Changing a minibinder against 6-carboxy-5,6,7,8-tetrahydropterin synthase

The starting design was a 67-residue helical minibinder that rested two helices and their connecting loop against a bacterial 6-carboxy-5,6,7,8-tetrahydropterin synthase. All structures and binding effects described here were computed, and none was measured.

Target sequence: MSDFISTKHFIGFPCTHRQWKADSHCKYVHGYSRSFYFEFKSTELTKEGWVVDFGGLKEIKKWLDYMFDHTFLASSDDPFLETFKQLDKDGVIQLRVLPNAGMEGTAQYVYDEVNPMIKKLTHNRAWISRLEVRENEKNSAILIPKD

Starting binder sequence: MNLDDLTEEEIAELVRERGREARRHGLPPEMAPRHLAYKIGPLSPRVQEIADRVGAELQAEADAENQ

Here is the predicted structure of the unmutated complex.
């Protein structure tokens, strides 16, 4: 019995954030063109021979666009969160609040939101086996789900 | 603003606004509670329960429209 993996790379998400706890330049607001590299796994292909139908990934793309296209990611415990909410209200930023706005936290958040979409799309036949969230050419975070 | 100071009806309307936003982006209106949290941060248990109920109602309405 073979395991099959198909990959999908979503690129070009200009997104800003800060790691407010950092003792470095990362505590300042900064931005990257982010990308999301998904590995979808299944032990059974569709009759067309696919792990997933890539045409069915449009909802995922729309969600990634909403969350990461010209947005500012703030951690929910950021001491300046109320300031960012005001900037959002004033139309200066498009605020998105996550539990952890760092790369690893973003990877976890994306996995938690997208994996159910994949399972629903495929009736639990396929799932995310690996997700890489890349903030630039040098740095990424990889999530490999347990179980 | 502390959403726990709002009435259930006021919270429901905020959630409906987020559901309309989700639909404008081509996303399911059941995501309205998440869209609210994306803007203000984690929801209290009371607000979460109200939001989940409203999101489910919005999704059922949308599903019925597609029938």
């Amino acid at each position: 019995m073979s395991d099959f993996i198909s990959t999908k790379h979503f690129i070009g998400f200009p997104c800003t954030h800060r790691q407010w706890k950092a003792d470095s330049h990362c505590k300042y607001v900064h931005g990257y063109s982010r990308s999301f590299y998904f590995e979808f796994k299944s032990t059974e292909l569709t009759k067309e021979g696919w792990v997933v139908d890539f045409g069915g990934l449009k909802e995922i793309k729309k969600w990634l666009d909403y969350m990461f296209d010209h947005t500012f990611l703030a951690s929910s415990d950021d001491p300046f969160l109320e300031t960012f909410k005001q900037l959002d209200k004033d139309g200066v930023i498009q605020l998105r609040v996550l539990p952890n706005a760092g790369m690893e936290g973003t990877a976890q958040y994306v996995y938690d939101e997208v994996n159910p979409m994949i399972k629903k799309l495929t009736h639990n036949r396929a799932w995310i086996s690996r997700l890489e969230v890349r903030e630039n050419e040098k740095n990424s975070a990889i999530l490999i789900p347990k179980d | 603003m502390n959403l726990d100071d709002l009435t259930e009806e006021e919270i429901a309307e905020l959630v409906r606004e987020r559901g309309r936003e989700a639909r404008r982006h081509g996303l399911p209106p059941e995501m309205a509670p998440r869209h609210l949290a994306y803007k203000i941060g984690p929801l209290s248990p009371r607000v979460q329960e109200i939001a989940d109920r409203v999101g489910a109602e919005l999704q059922a309405e949308a599903d019925a429209e597609n029938q």

From the binder's first helix, E21 and H25 lay against target Y66. In the loop, L27 packed on target K62, W63 and Y66, and P28 on E59. The second helix placed M31 against target W63, H35 against Y66, and Y38 among W63, Y66, M67 and Y109. Binder R34 and K39 formed salt bridges with target E113 and D88. This design was the first baseline, the best design so far, on which each variant was built and against which it was judged.

L27N sharply reduced predicted binding. The loop leucine had rested on K62, W63 and Y66 of a target helix, and with asparagine the binder could not be placed reliably. Aromatic rings and a lysine's hydrocarbon stem offer a largely nonpolar surface, probably a poor partner for an amide that must shed water to lie there.

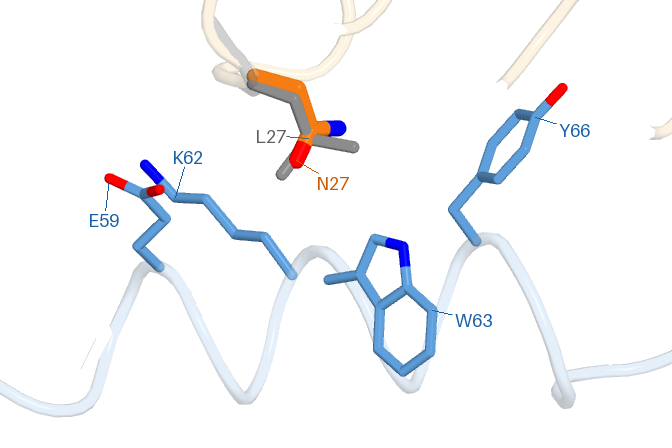
L27N laid onto the earlier design's pose near target E59, K62, W63 and Y66, with the old side chain gray, the new one orange and target residues blue. The close-ups each come from a single predicted structure, whose polar contacts are dashed; some don't hold up in repeat predictions, and the text doesn't count them.

With H35Y + G41A, predicted affinity fell. H35 had both packed on and hydrogen-bonded to target Y66, while G41, just past the second helix, only grazed target V97. The variant's pose was uncertain. Tyrosine may have been too bulky, or the loop may have needed glycine's flexibility, but the two effects could not be separated.

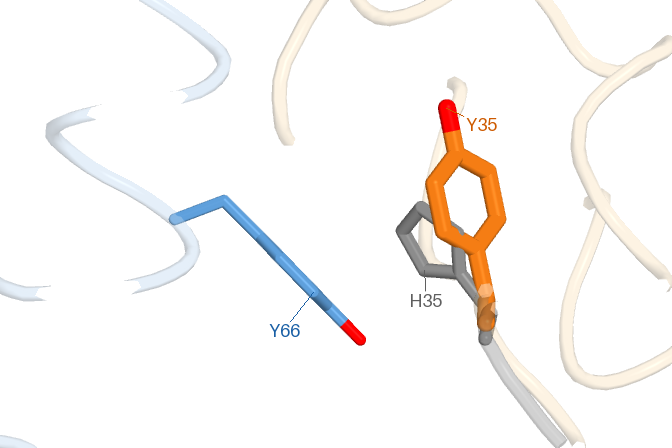
H35Y beside target Y66.

E30Y + G41V was predicted to destabilize the complex. Binder E30, in the second helix, had only brushed target K120, and G41 had little contact to lose. No dependable pose emerged, and the old contacts do not explain the decline. Branched valine may have restricted a turn that glycine allowed, though the tyrosine could also have been responsible.

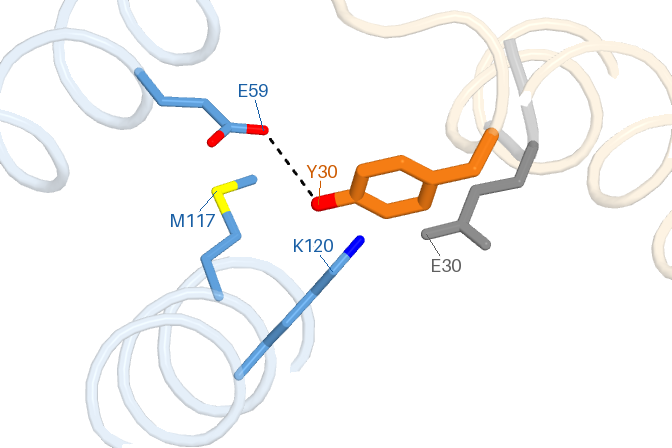
E30Y near target E59, M117 and K120.

Predicted affinity decreased with E21G + H35K, and the binder's position became uncertain. Both original residues had packed against target Y66 and hydrogen-bonded to it. Glycine removes the side chain and tends to loosen a helix, while lysine brings a charge to a packing site. Either could have weakened the hold on that ring.

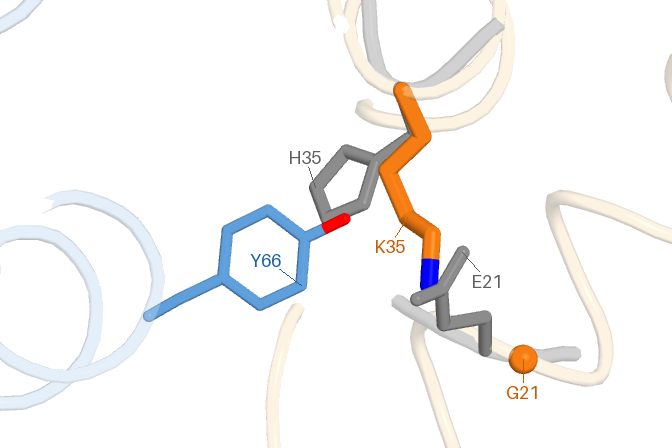
E21G + H35K around target Y66.

M31G + A37W caused a steep fall in predicted affinity. In the second helix, M31 had packed on target W63, and A37 had sat at the edge of contact with V97. Glycine may have weakened the helix and its packing, or tryptophan may have crowded the interface. With no trustworthy pose, neither explanation could be preferred.

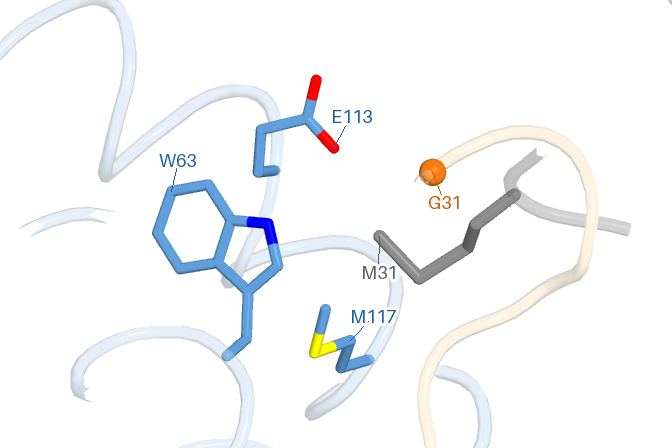
M31G laid onto the earlier design's pose, with target W63, E113 and M117.

L27S greatly reduced predicted binding and left the pose unresolved. Serine is small and polar, so it probably could not cover target K62, W63 and Y66 as leucine had. Together with the asparagine result, this suggested a need for nonpolar bulk in the loop.

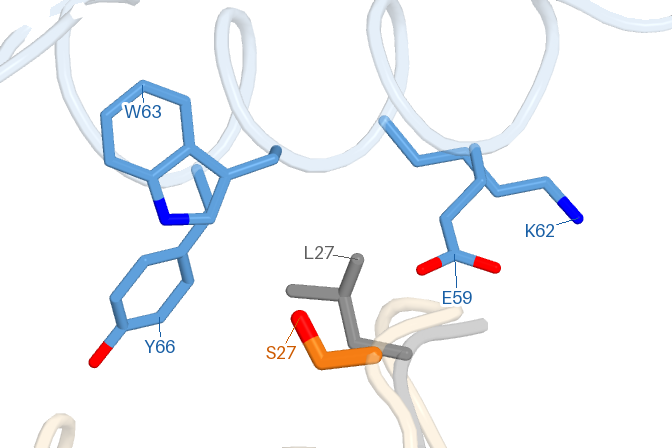
L27S laid onto the earlier design's pose, facing target E59, K62, W63 and Y66.

I40W left predicted binding essentially unchanged. At the end of the second helix, both isoleucine and tryptophan hydrogen-bonded to target K85 through the backbone, a contact that needs no particular side chain. Binder K39 gained packing on target D88, but the large ring found no partner of its own. The baseline kept I40.

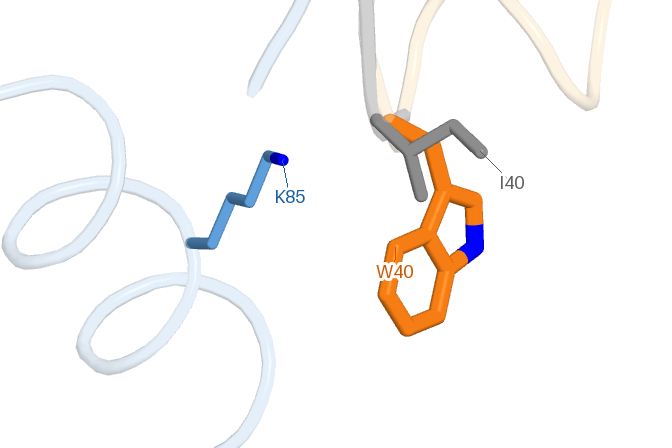
I40W next to target K85.

H35M improved predicted binding. Methionine gave up histidine's hydrogen bond to target Y66 but still packed on it. Nearby, binder Y38 gained packing on target R96 and a hydrogen bond to Y109. A flexible nonpolar chain may have fitted the ring better and let the helix settle, making the lost bond dispensable. This variant became the baseline.

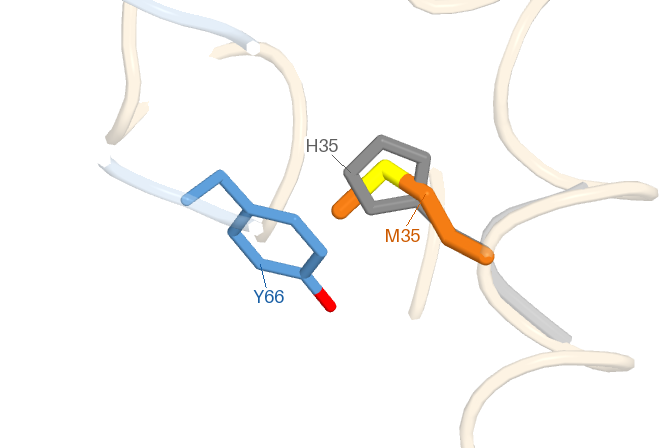
H35M alongside target Y66.

Predicted affinity dropped heavily with L27H, and no reliable pose remained. Histidine has more bulk than serine or asparagine, but its flat, polar ring was apparently no substitute for leucine against target K62, W63 and Y66. Size alone did not seem to be enough.

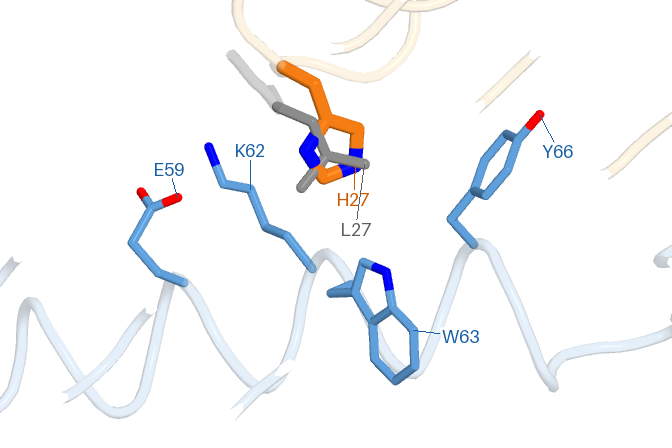
L27H near target E59, K62, W63 and Y66.

M31K + R34M + G41R was predicted to destabilize the complex severely. It put a charge where M31 had packed on target W63, removed the charge that R34 had paired with target E113, and replaced the loop glycine near V97 with a long side chain. Each is a plausible liability, and the uncertain pose could not distinguish them.

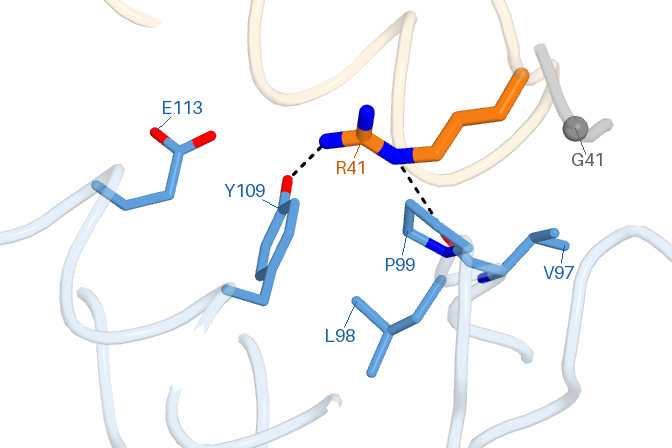
G41R with target V97, L98, P99, Y109 and E113.

Predicted affinity rose with K39R + I40E. Like lysine, R39 formed a salt bridge with target D88 while lying close to the like-charged R96. E40 kept the backbone hydrogen bond to target K85 and added a salt bridge to it. That new pairing is a plausible source of the gain, although neither change was tried alone. The gain came even though M31 lost its packing on W63, and Y38 its packing on R96 and its bond to Y109. Both changes entered the baseline.

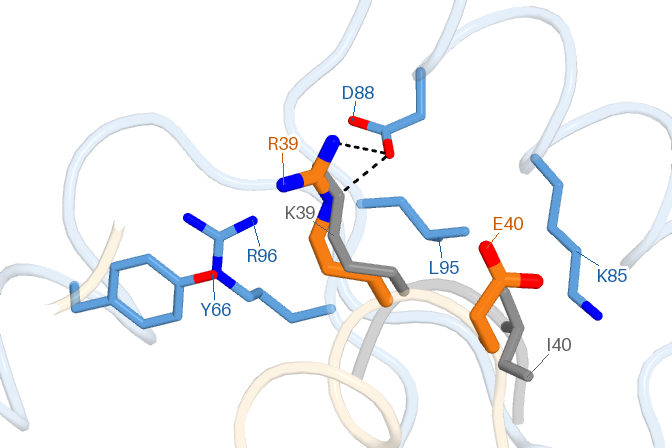
K39R + I40E among target Y66, K85, D88, L95 and R96.

For M31S + R39E, predicted binding was much reduced and the binder's placement was doubtful. By now M31 made only glancing contact with target W63, whereas R39 paired with D88. Glutamate would turn that attraction into repulsion, even if it suited nearby target R96. The charge reversal is a reasonable suspect, but serine may also have weakened the helix.

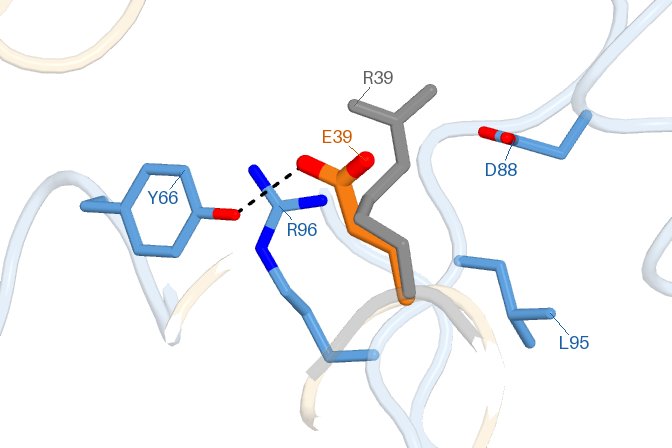
R39E near target Y66, D88, L95 and R96.

L27Q + R34K + Y38R brought a large decrease in predicted affinity, with no credible pose. Glutamine put another polar group at the loop's packing site, while lysine kept the charge that had paired with target E113. Y38 had packed on target Y66, M67 and Y109 and hydrogen-bonded to W63 and E113, a snug setting that arginine might fill poorly. Given the earlier results at position 27, glutamine alone might account for the loss.

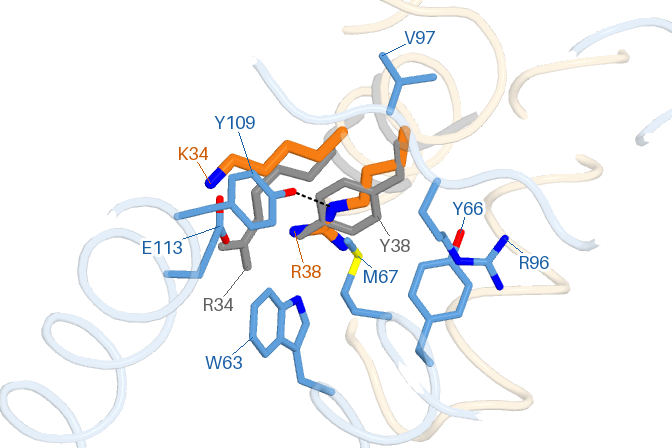
Y38R and R34K amid target W63, Y66, M67, R96, V97, Y109 and E113.

Y38H was predicted to stabilize the complex. Histidine preserved the hydrogen bond to target W63, the packing on Y66, M67 and Y109, and the backbone-to-backbone bond with V97 on a target strand. It exchanged the hydrogen bond to E113 for one to Y109 and added packing on W63, while binder L27 lost its packing on Y66. The smaller ring, whose nitrogens can donate or accept hydrogen bonds, seemed to suit this aromatic pocket better. H38 was carried forward.

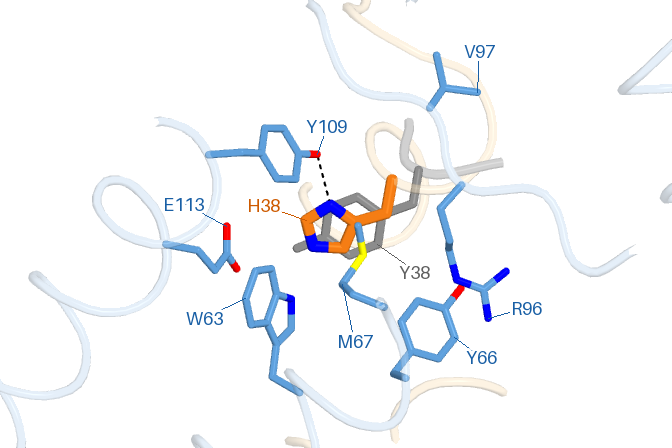
Y38H surrounded by target W63, Y66, M67, R96, V97, Y109 and E113.

With H25Y + M35L + A37R, predicted affinity increased. In the first helix, Y25 extended histidine's packing on target Y66 to D65, and in the second, L35 kept a nonpolar contact with Y66. Where alanine had hardly reached the target, R37 hydrogen-bonded to Y109 and formed a salt bridge with E113. Binder R34 also gained a hydrogen bond to the E113 backbone and R39 gained packing on Y66, while P42 lost its packing on target S76. Broader packing and the added charge pair may both have helped, so the credit belonged to the set, which became the baseline.

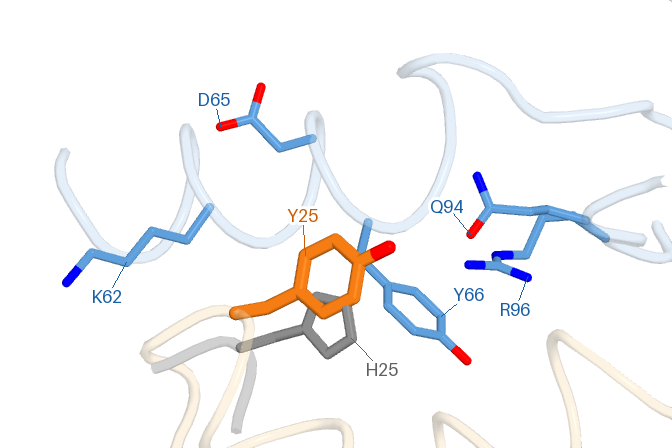
H25Y beside target K62, D65, Y66, Q94 and R96.

L35D + R39K + E40D reduced predicted binding drastically and left the pose undetermined. Aspartate put a charge against target Y66, where leucine had packed. The other changes kept the charges that had paired with target D88 and K85, but altered their shape and reach. Since earlier baselines had accommodated K39, the aspartates were likelier causes, particularly D35, though none of the three was isolated.

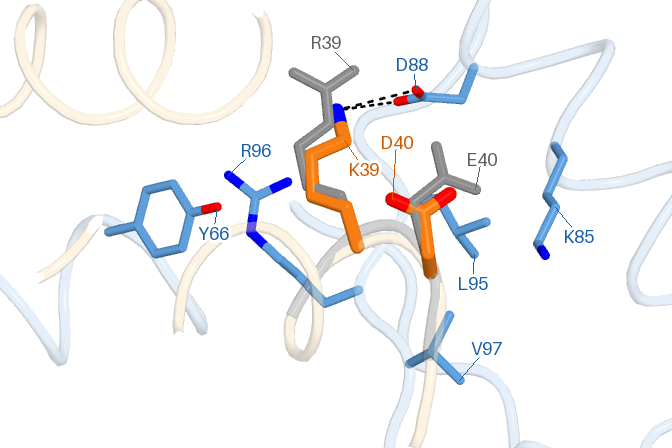
R39K and E40D near target Y66, K85, D88, L95, R96 and V97.

The best design overall therefore carried H25Y + H35L + A37R + Y38H + K39R + I40E relative to the start. Its predicted binding was greatly improved, and its interface was modelled with confidence.

Final binder sequence: MNLDDLTEEEIAELVRERGREARRYGLPPEMAPRLLRHREGPLSPRVQEIADRVGAELQAEADAENQ

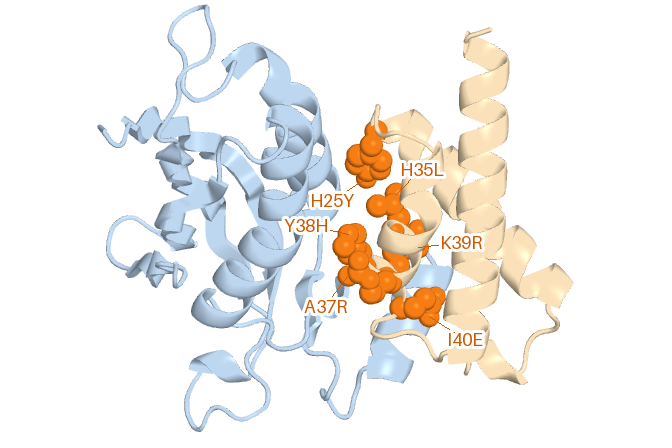
The whole final complex, with the target pale blue, the binder pale orange and side chains that differ from the start as orange spheres.

The predictions favor a binder that covers the target's aromatic patch of W63, Y66 and Y109. Binder position 27 was best served by leucine against K62 and W63, and every polar replacement gave a large predicted loss. Position 35 favored nonpolar methionine or leucine against Y66, flanked in the final design by E21 and Y25. Position 38 favored histidine, a compact ring that both packs and hydrogen-bonds.

Around that patch, the predictions favor complementary charges: arginines at binder positions 34 and 37 for target E113, a positive residue at 39 for D88, and glutamate at 40 for K85, where extra nonpolar bulk added nothing. They argue against polar residues at 27 and, less firmly, against charge at 35 or an acid at 39. Keeping M31 and G41 is also the cautious choice, since every variant that replaced either had lower predicted affinity, though always alongside other changes.